# Point mutations in a minibinder against Nautiliaceae thioredoxin

Target, thioredoxin from Nautiliaceae: MKYILTFILIIFIAGCSKNTKPAENHQNIETNQSQQKKPQKENDIIKITFDNFTLKFKENKLIYPKTKTVILFDNNSSYSKAQELVLKKLNVKYYKTDSAYLEKYFNIQYYPTIIVLDKNKTVKYENFTPYEILKAEGF

Starting minibinder: MSIKVVYLDDGEMPVAVLENGITLVRSDDLDDAIRFARILAKYRGEDAFIVYDEDGNETIRYLNQ

Co-folded model of the target and the binder:
């Protein structure tokens, strides 16, 4: 339990029971109500921001960024720090995170872990990956 | 051989590259996994790795393939 997410478990309990009602703070007698068939999509988008970068999710599915995106999952261990130094040596633009939402979505089980999002594909590098291997992978 | 490409029952990233039973890469694209496995084998000084298809059939891949 110590290195399993004890504090993350609690979050679900606190969020569930009370504020279910969005405050319908005003009726909108929209004159064009019958014309809008697509107004629900804003409520379905979840945004996760980290390291000045934002990933978006619709209906619990990642909306892939338009550009190749490298994400480092880092738990402040010595191995995570070593992985970050490798990425810096490669001169790779990357975004660092420990977001619980992203860890659950990508099923992050090891640190460090690198996620690469490119052309609607996801690649996950688990555990420390040496410089020469990442360089050969095109980092 | 210590390096293997396998299919795991893991939703959106079913292909894995294993080294001595430890997962190093997950992907949804077999060709990406094979490319990584070749790079890993070269880095380790191995001359081949094993690929298992979705049905579990084994194929040996040599690095010069």
């Amino acid at each position: 339990m110590k290195y399993i997410l004890t504090f993350i478990l609690i979050i679900f309990i606190a969020g569930c029971s009370k504020n279910t009602k969005p405050a319908e703070n005003h009726q909108n007698i929209e004159t064009n109500q019958s014309q809008q068939k697509k107004p629900q999509k804003e409520n379905d988008i979840i945004k996760i921001t980290f390291d000045n970068f934002t990933l978006k999710f619709k209906e619990n599915k990642l909306i892939y960024p338009k550009t190749k995106t490298v994400i480092l999952f880092d738990n402040n261990s010595s191995y995570s720090k070593a992985q970050e130094l490798v990425l810096k040596k490669l001169n790779v633009k990357y975004y660092k995170t420990d977001s619980a939402y992203l860890e659950k979505y990508f099923n992050i089980q090891y640190y460090p872990t690198i996620i690469v999002l490119d052309k609607n594909k996801t690649v996950k590098y688990e555990n420390f990956t040496p410089y020469e291997i990442l360089k050969a992978e095109g980092f | 051989m210590s390096i293997k490409v396998v299919y795991l029952d893991d939703g959106e990233m079913p292909v894995a590259v294993l080294e001595n039973g430890i997962t190093l890469v997950r992907s949804d694209d077999l060709d990406d996994a094979i490319r990584f496995a070749r790079i890993l084998a070269k880095y380790r000084g191995e001359d081949a790795f094993i690929v298992y298809d979705e049905d579990g059939n084994e194929t040996i891949r040599y690095l010069n393939q």

All structures and binding outcomes described here were predicted computationally, and none was measured.

(1) D29R reversed the charge of a binder loop residue that lay against target K121 and formed a salt bridge with it. The substitution was predicted to be neutral with respect to affinity. The arginine still touched K121, now with like charges close together, which suggested that this salt bridge contributed little.

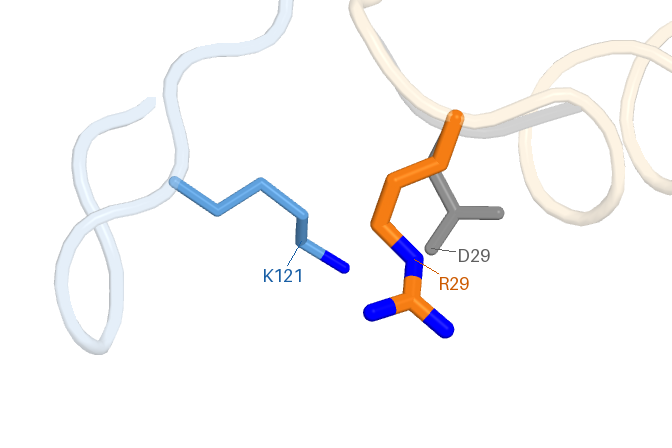
D29R beside target K121, with the old side chain in gray, the new one in orange and the target in blue. In every panel, a dashed line is a polar contact in that particular model; the text follows the consensus of the predictions, so the two can differ.

(2) D28F altered the neighboring binder loop residue, which only grazed target N120, K121 and T122. Weaker binding was computed, and the variant could not be placed reliably on the target. A bulky hydrophobic ring may have suited this polar edge poorly, but no contacts were available to test that reading.

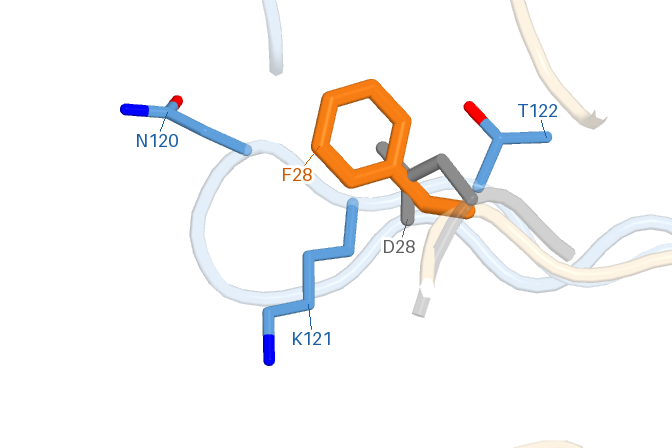
D28F overlaid on the parent pose, with target N120, K121 and T122.

(3) Y43L replaced a tyrosine in the binder's first helix that rested on target P130, E132 and I133. The mutation likely made the binder looser than the parent sequence, and its bound position was uncertain. Leucine, although hydrophobic, may have lacked the reach and flat face needed to cover this patch.

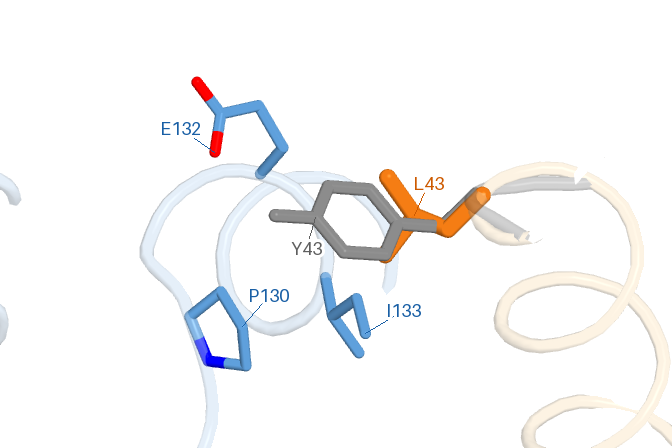
Y43L overlaid on the parent pose, with target P130, E132 and I133.

(4) F36L removed an aromatic ring from the same helix, where it had packed against target Y125, I133 and E137. The substitution reduced predicted affinity, again without a dependable binding mode. The site possibly required the particular shape of phenylalanine, beyond hydrophobicity alone.

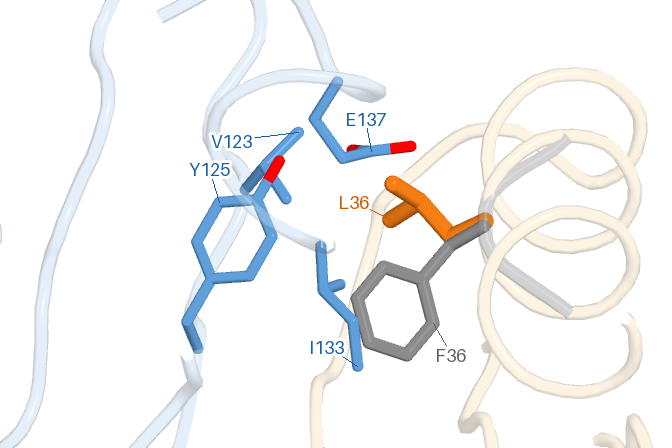
F36L overlaid on the parent pose, with target V123, Y125, I133 and E137.

(5) T23S removed a methyl group from a residue in the binder's third strand that made only marginal contact with target E126 and N127. Much tighter binding was computed, and the variant became the parent sequence. S23 formed a hydrogen bond to E126 and a backbone hydrogen bond to N127, while binder D29 stopped packing against target K121. Without the branch of threonine, the residue could presumably settle into a better geometry for these bonds.

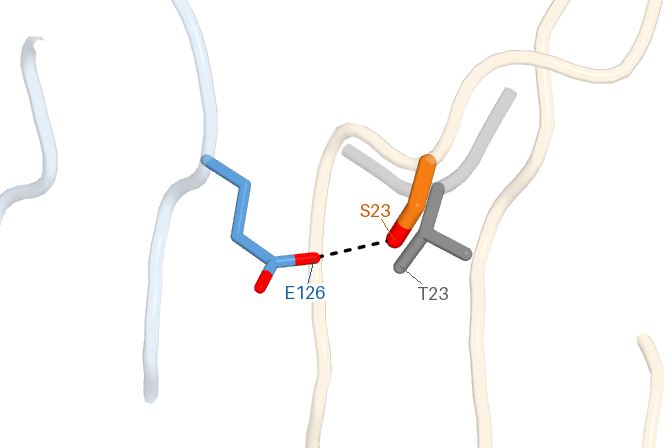
T23S beside target E126.

(6) S23N put a larger amide in place of the binder serine that hydrogen-bonded to target E126 and N127. The variant was likely a much looser binder than the parent sequence. Asparagine nevertheless kept the same hydrogen bonds, so the contacts did not explain the loss.

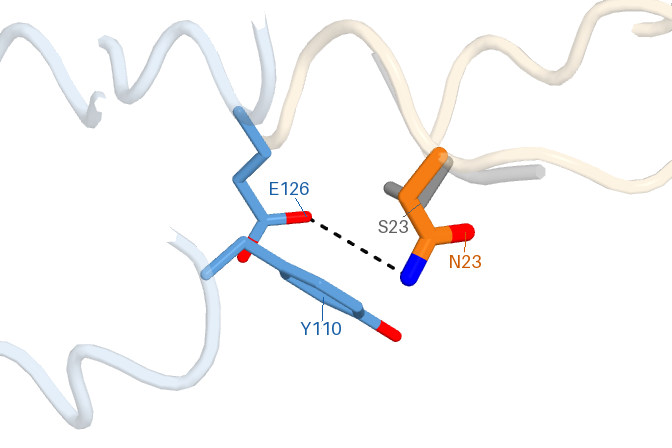
S23N with target Y110 and E126.

(7) S23G removed the side chain from the same binder residue, the partner of target E126 and N127. The substitution sharply reduced predicted affinity. Glycine scarcely reached either residue, although binder D29 regained its packing against target K121. The lost hydrogen bonds were a plausible cause, as was the tendency of glycine to loosen a strand.

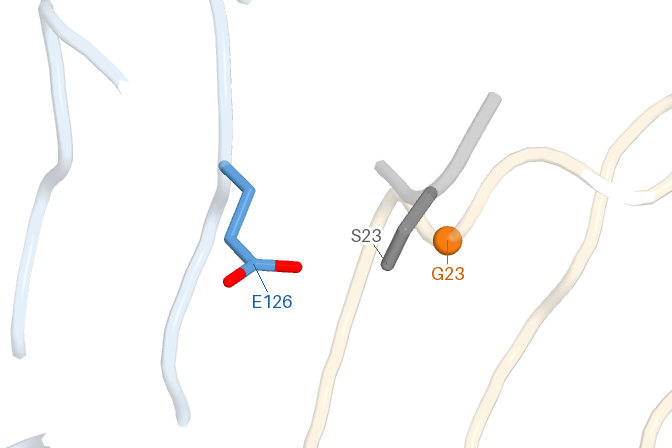
S23G beside target E126.

(8) Y43Q placed a flexible polar side chain where the binder's tyrosine covered target P130, E132 and I133. Much weaker binding was computed. Glutamine reached only I133, and binder I39 lost its own contact with that residue. Together with Y43L, this suggested that the broad ring supported packing along this part of the helix.

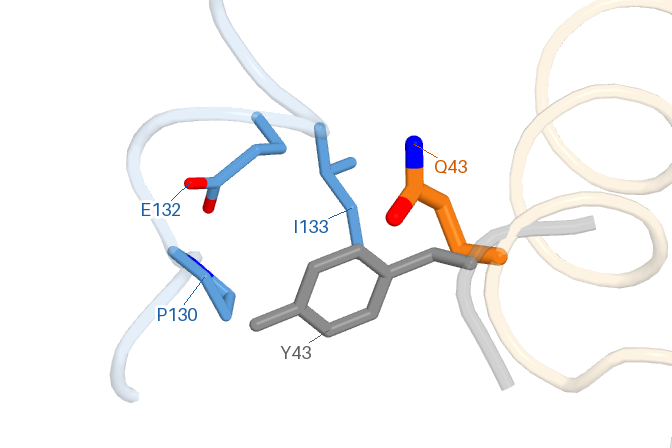
Y43Q with target P130, E132 and I133.

(9) R26A truncated a residue in the binder's third strand that packed against target K124 and shared a backbone hydrogen bond with it. The variant was likely neither tighter nor looser than the parent sequence. Alanine preserved these interactions, and binder M13 gained contact with target F106. The long charged side chain appeared dispensable, as would fit a pairing made through the main chain.

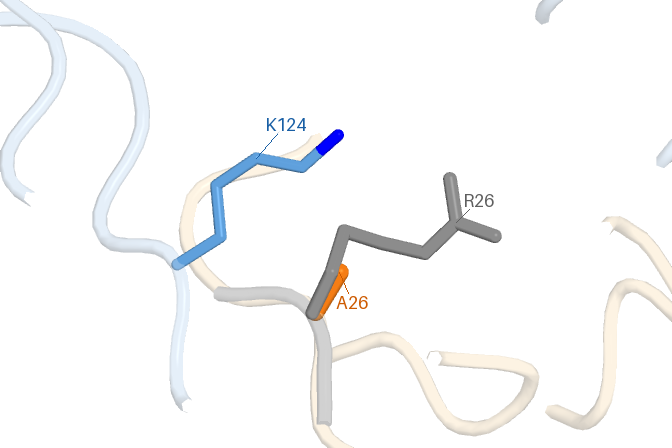
R26A beside target K124.

(10) F36V introduced a small branched residue at the binder position that contacted target Y125, I133 and E137. The substitution lowered predicted affinity. Valine touched only E137, and binder S23 lost its backbone hydrogen bond to target N127. Elsewhere, binder M13 met target F106, and binder D28 packed against target K121 and paired with the backbone of target T122. These gains apparently did not offset the lost packing on Y125 and I133.

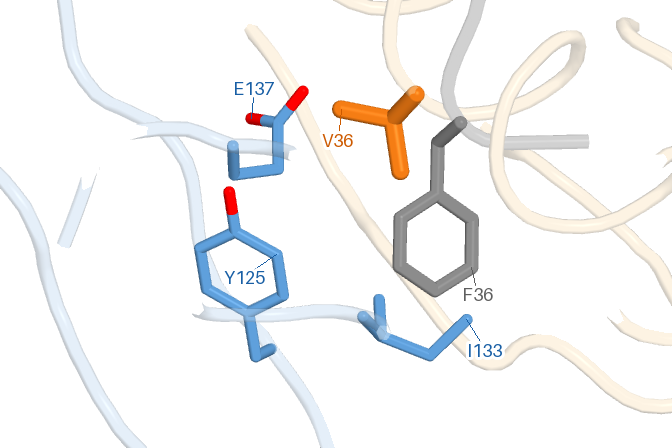
F36V with target Y125, I133 and E137.

(11) E12R reversed the charge of a binder loop residue that had formed a salt bridge with target K61 in the starting design but had no consistent partner in the parent sequence. Computed binding was essentially unaltered. The arginine lay against target Y105 and hydrogen-bonded to its backbone, but these contacts on a possibly mobile loop seemed to add little.

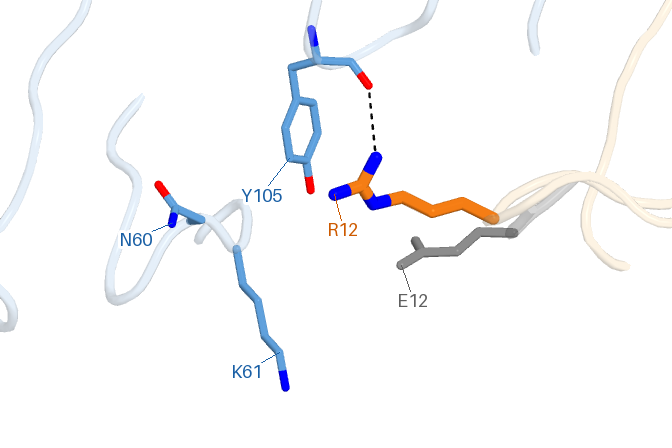
E12R with target N60, K61 and Y105.

(12) R26N placed a short amide at the binder position that packed against target K124 and paired with its backbone. The mutation likely made the binder far looser than the parent sequence. The K124 contacts persisted and binder D10 gained a salt bridge to that lysine, but binder S23 lost its backbone hydrogen bond to target N127. Because alanine had been tolerated, the missing charge was an unlikely cause, and asparagine may instead have distorted the strand.

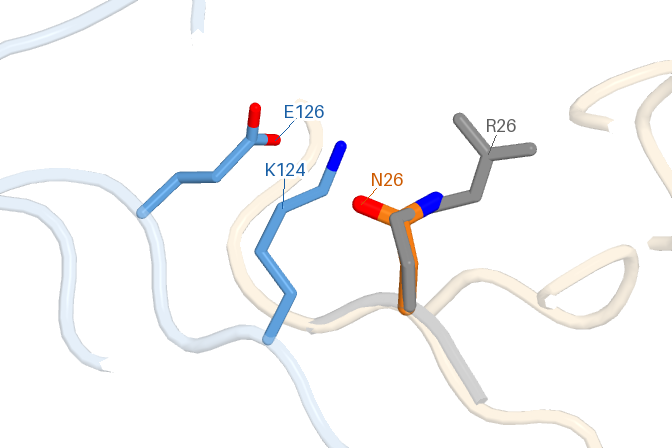
R26N with target K124 and E126.

(13) F36Y added a hydroxyl to the binder ring seated against target Y125, I133 and E137. The substitution reduced predicted affinity. Tyrosine touched the same residues, so the contacts gave no direct explanation. A snug site might have penalized the added polar group, consistent with the preference for phenylalanine over leucine and valine.

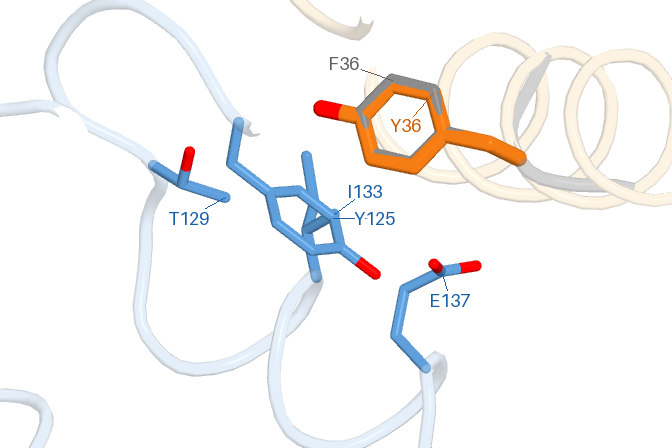
F36Y with target Y125, T129, I133 and E137.

(14) D32N neutralized an aspartate in the binder's first helix that formed a salt bridge with target K121. Weaker binding was computed. Asparagine lost the bridge and only brushed target V123. As the side chains are similar in size, the charge probably mattered here, unlike at binder position 29.

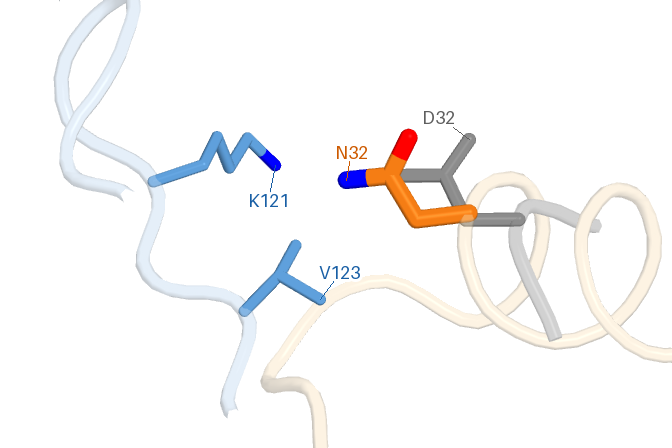
D32N with target K121 and V123.

(15) V25H introduced a ring into the binder's third strand, where valine had packed against target Y125. The variant was likely a tighter binder and became the parent sequence. Histidine kept the Y125 contact and also reached target V123, which suggested that valine had left part of this surface uncovered.

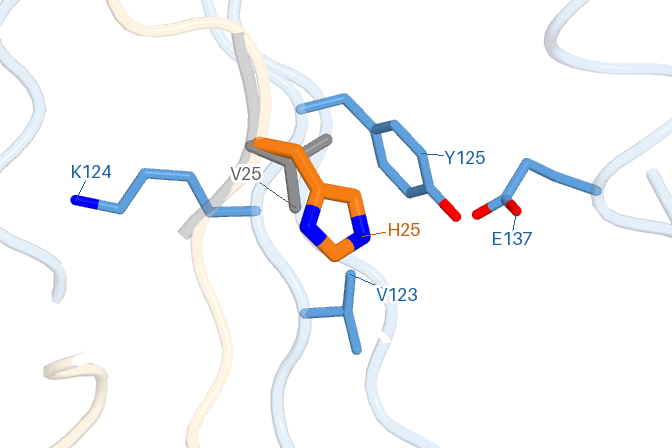
V25H with target V123, K124, Y125 and E137.

(16) H25F exchanged that binder histidine, in contact with target V123 and Y125, for a nonpolar ring. The substitution enhanced predicted affinity and was carried forward. Phenylalanine touched the same residues, and binder R26 gained packing against target E126. The larger, more hydrophobic ring probably matched the valine and tyrosine surface better.

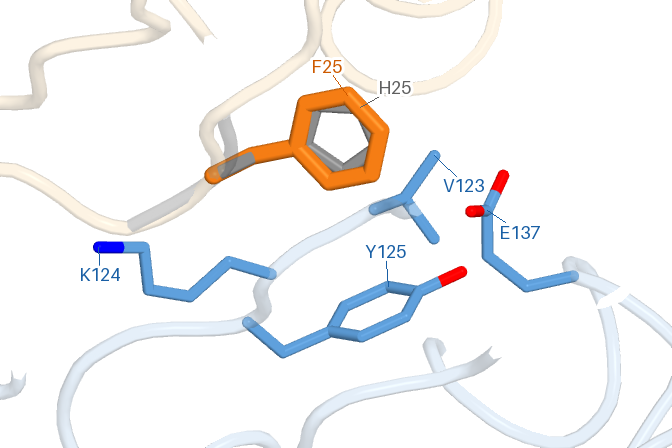
H25F with target V123, K124, Y125 and E137.

(17) S23N was introduced again, now alongside F25, replacing the binder serine that hydrogen-bonded to target E126 and N127. Computed binding was about the same as for the parent sequence. Asparagine kept the backbone bond to N127, packed against target Y110 and E126, and hydrogen-bonded to Y110 in place of E126. This alternative arrangement, or firmer packing at position 25, may have offset the large penalty seen in variant 6.

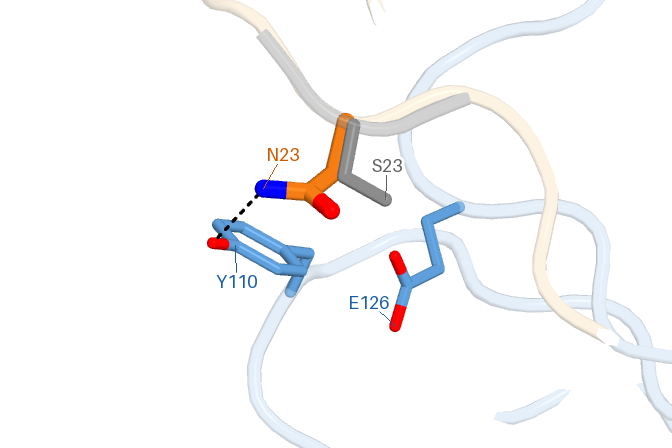
S23N in the F25 background, with target Y110 and E126.

(18) R35K shortened a basic residue in the binder's first helix that formed a salt bridge with target E137. The variant was likely neither tighter nor looser, and the parent sequence was retained. Lysine made only slight contact with E137, implying that the bridge was not essential.

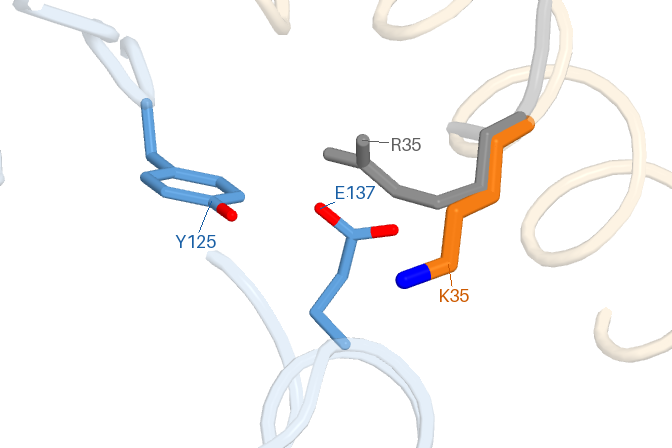
R35K with target Y125 and E137.

The best design was variant 16, which carried T23S+V25F relative to the start. It had a confidently modelled interface and was predicted to bind far more tightly than the starting design.

Final minibinder: MSIKVVYLDDGEMPVAVLENGISLFRSDDLDDAIRFARILAKYRGEDAFIVYDEDGNETIRYLNQ

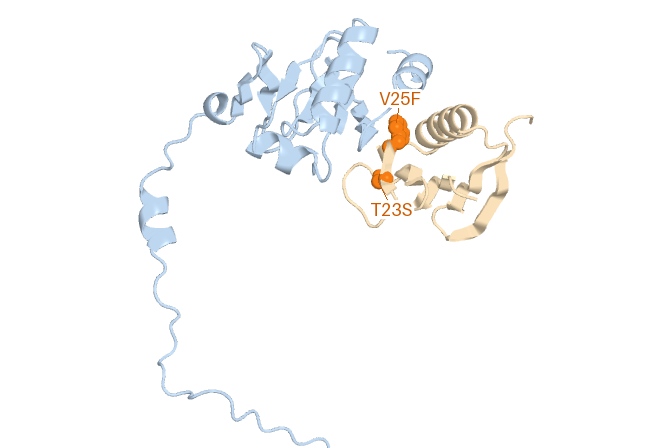
The final complex, with the target in pale blue, the binder in pale orange and the side chains from T23S+V25F as orange spheres.

Overall, the predictions favored a binder that paired a strand with the target and packed a helix beside it. Binder L24 and R26 bonded to the backbone of target E126 and K124, respectively. Along this strand, position 25 favored an aromatic ring over target V123 and Y125, with phenylalanine ahead of histidine and histidine ahead of valine. Position 23 favored serine, which hydrogen-bonded to target E126 and N127. Threonine and glycine fared much worse there, and asparagine matched serine only with F25 present. Position 26 tolerated alanine but not asparagine.

On the binder helix, the predictions favored phenylalanine at position 36 against target Y125, I133 and E137, and tyrosine at position 43 against target P130, E132 and I133. Binder I39 also packed against the target helix but was never varied. A negative charge was preferred at binder position 32, opposite target K121, whereas the mutations tried at positions 12, 29 and 35 made little difference. The predictions argued against smaller side chains at binder positions 36 and 43, an added hydroxyl at position 36, and phenylalanine at loop position 28.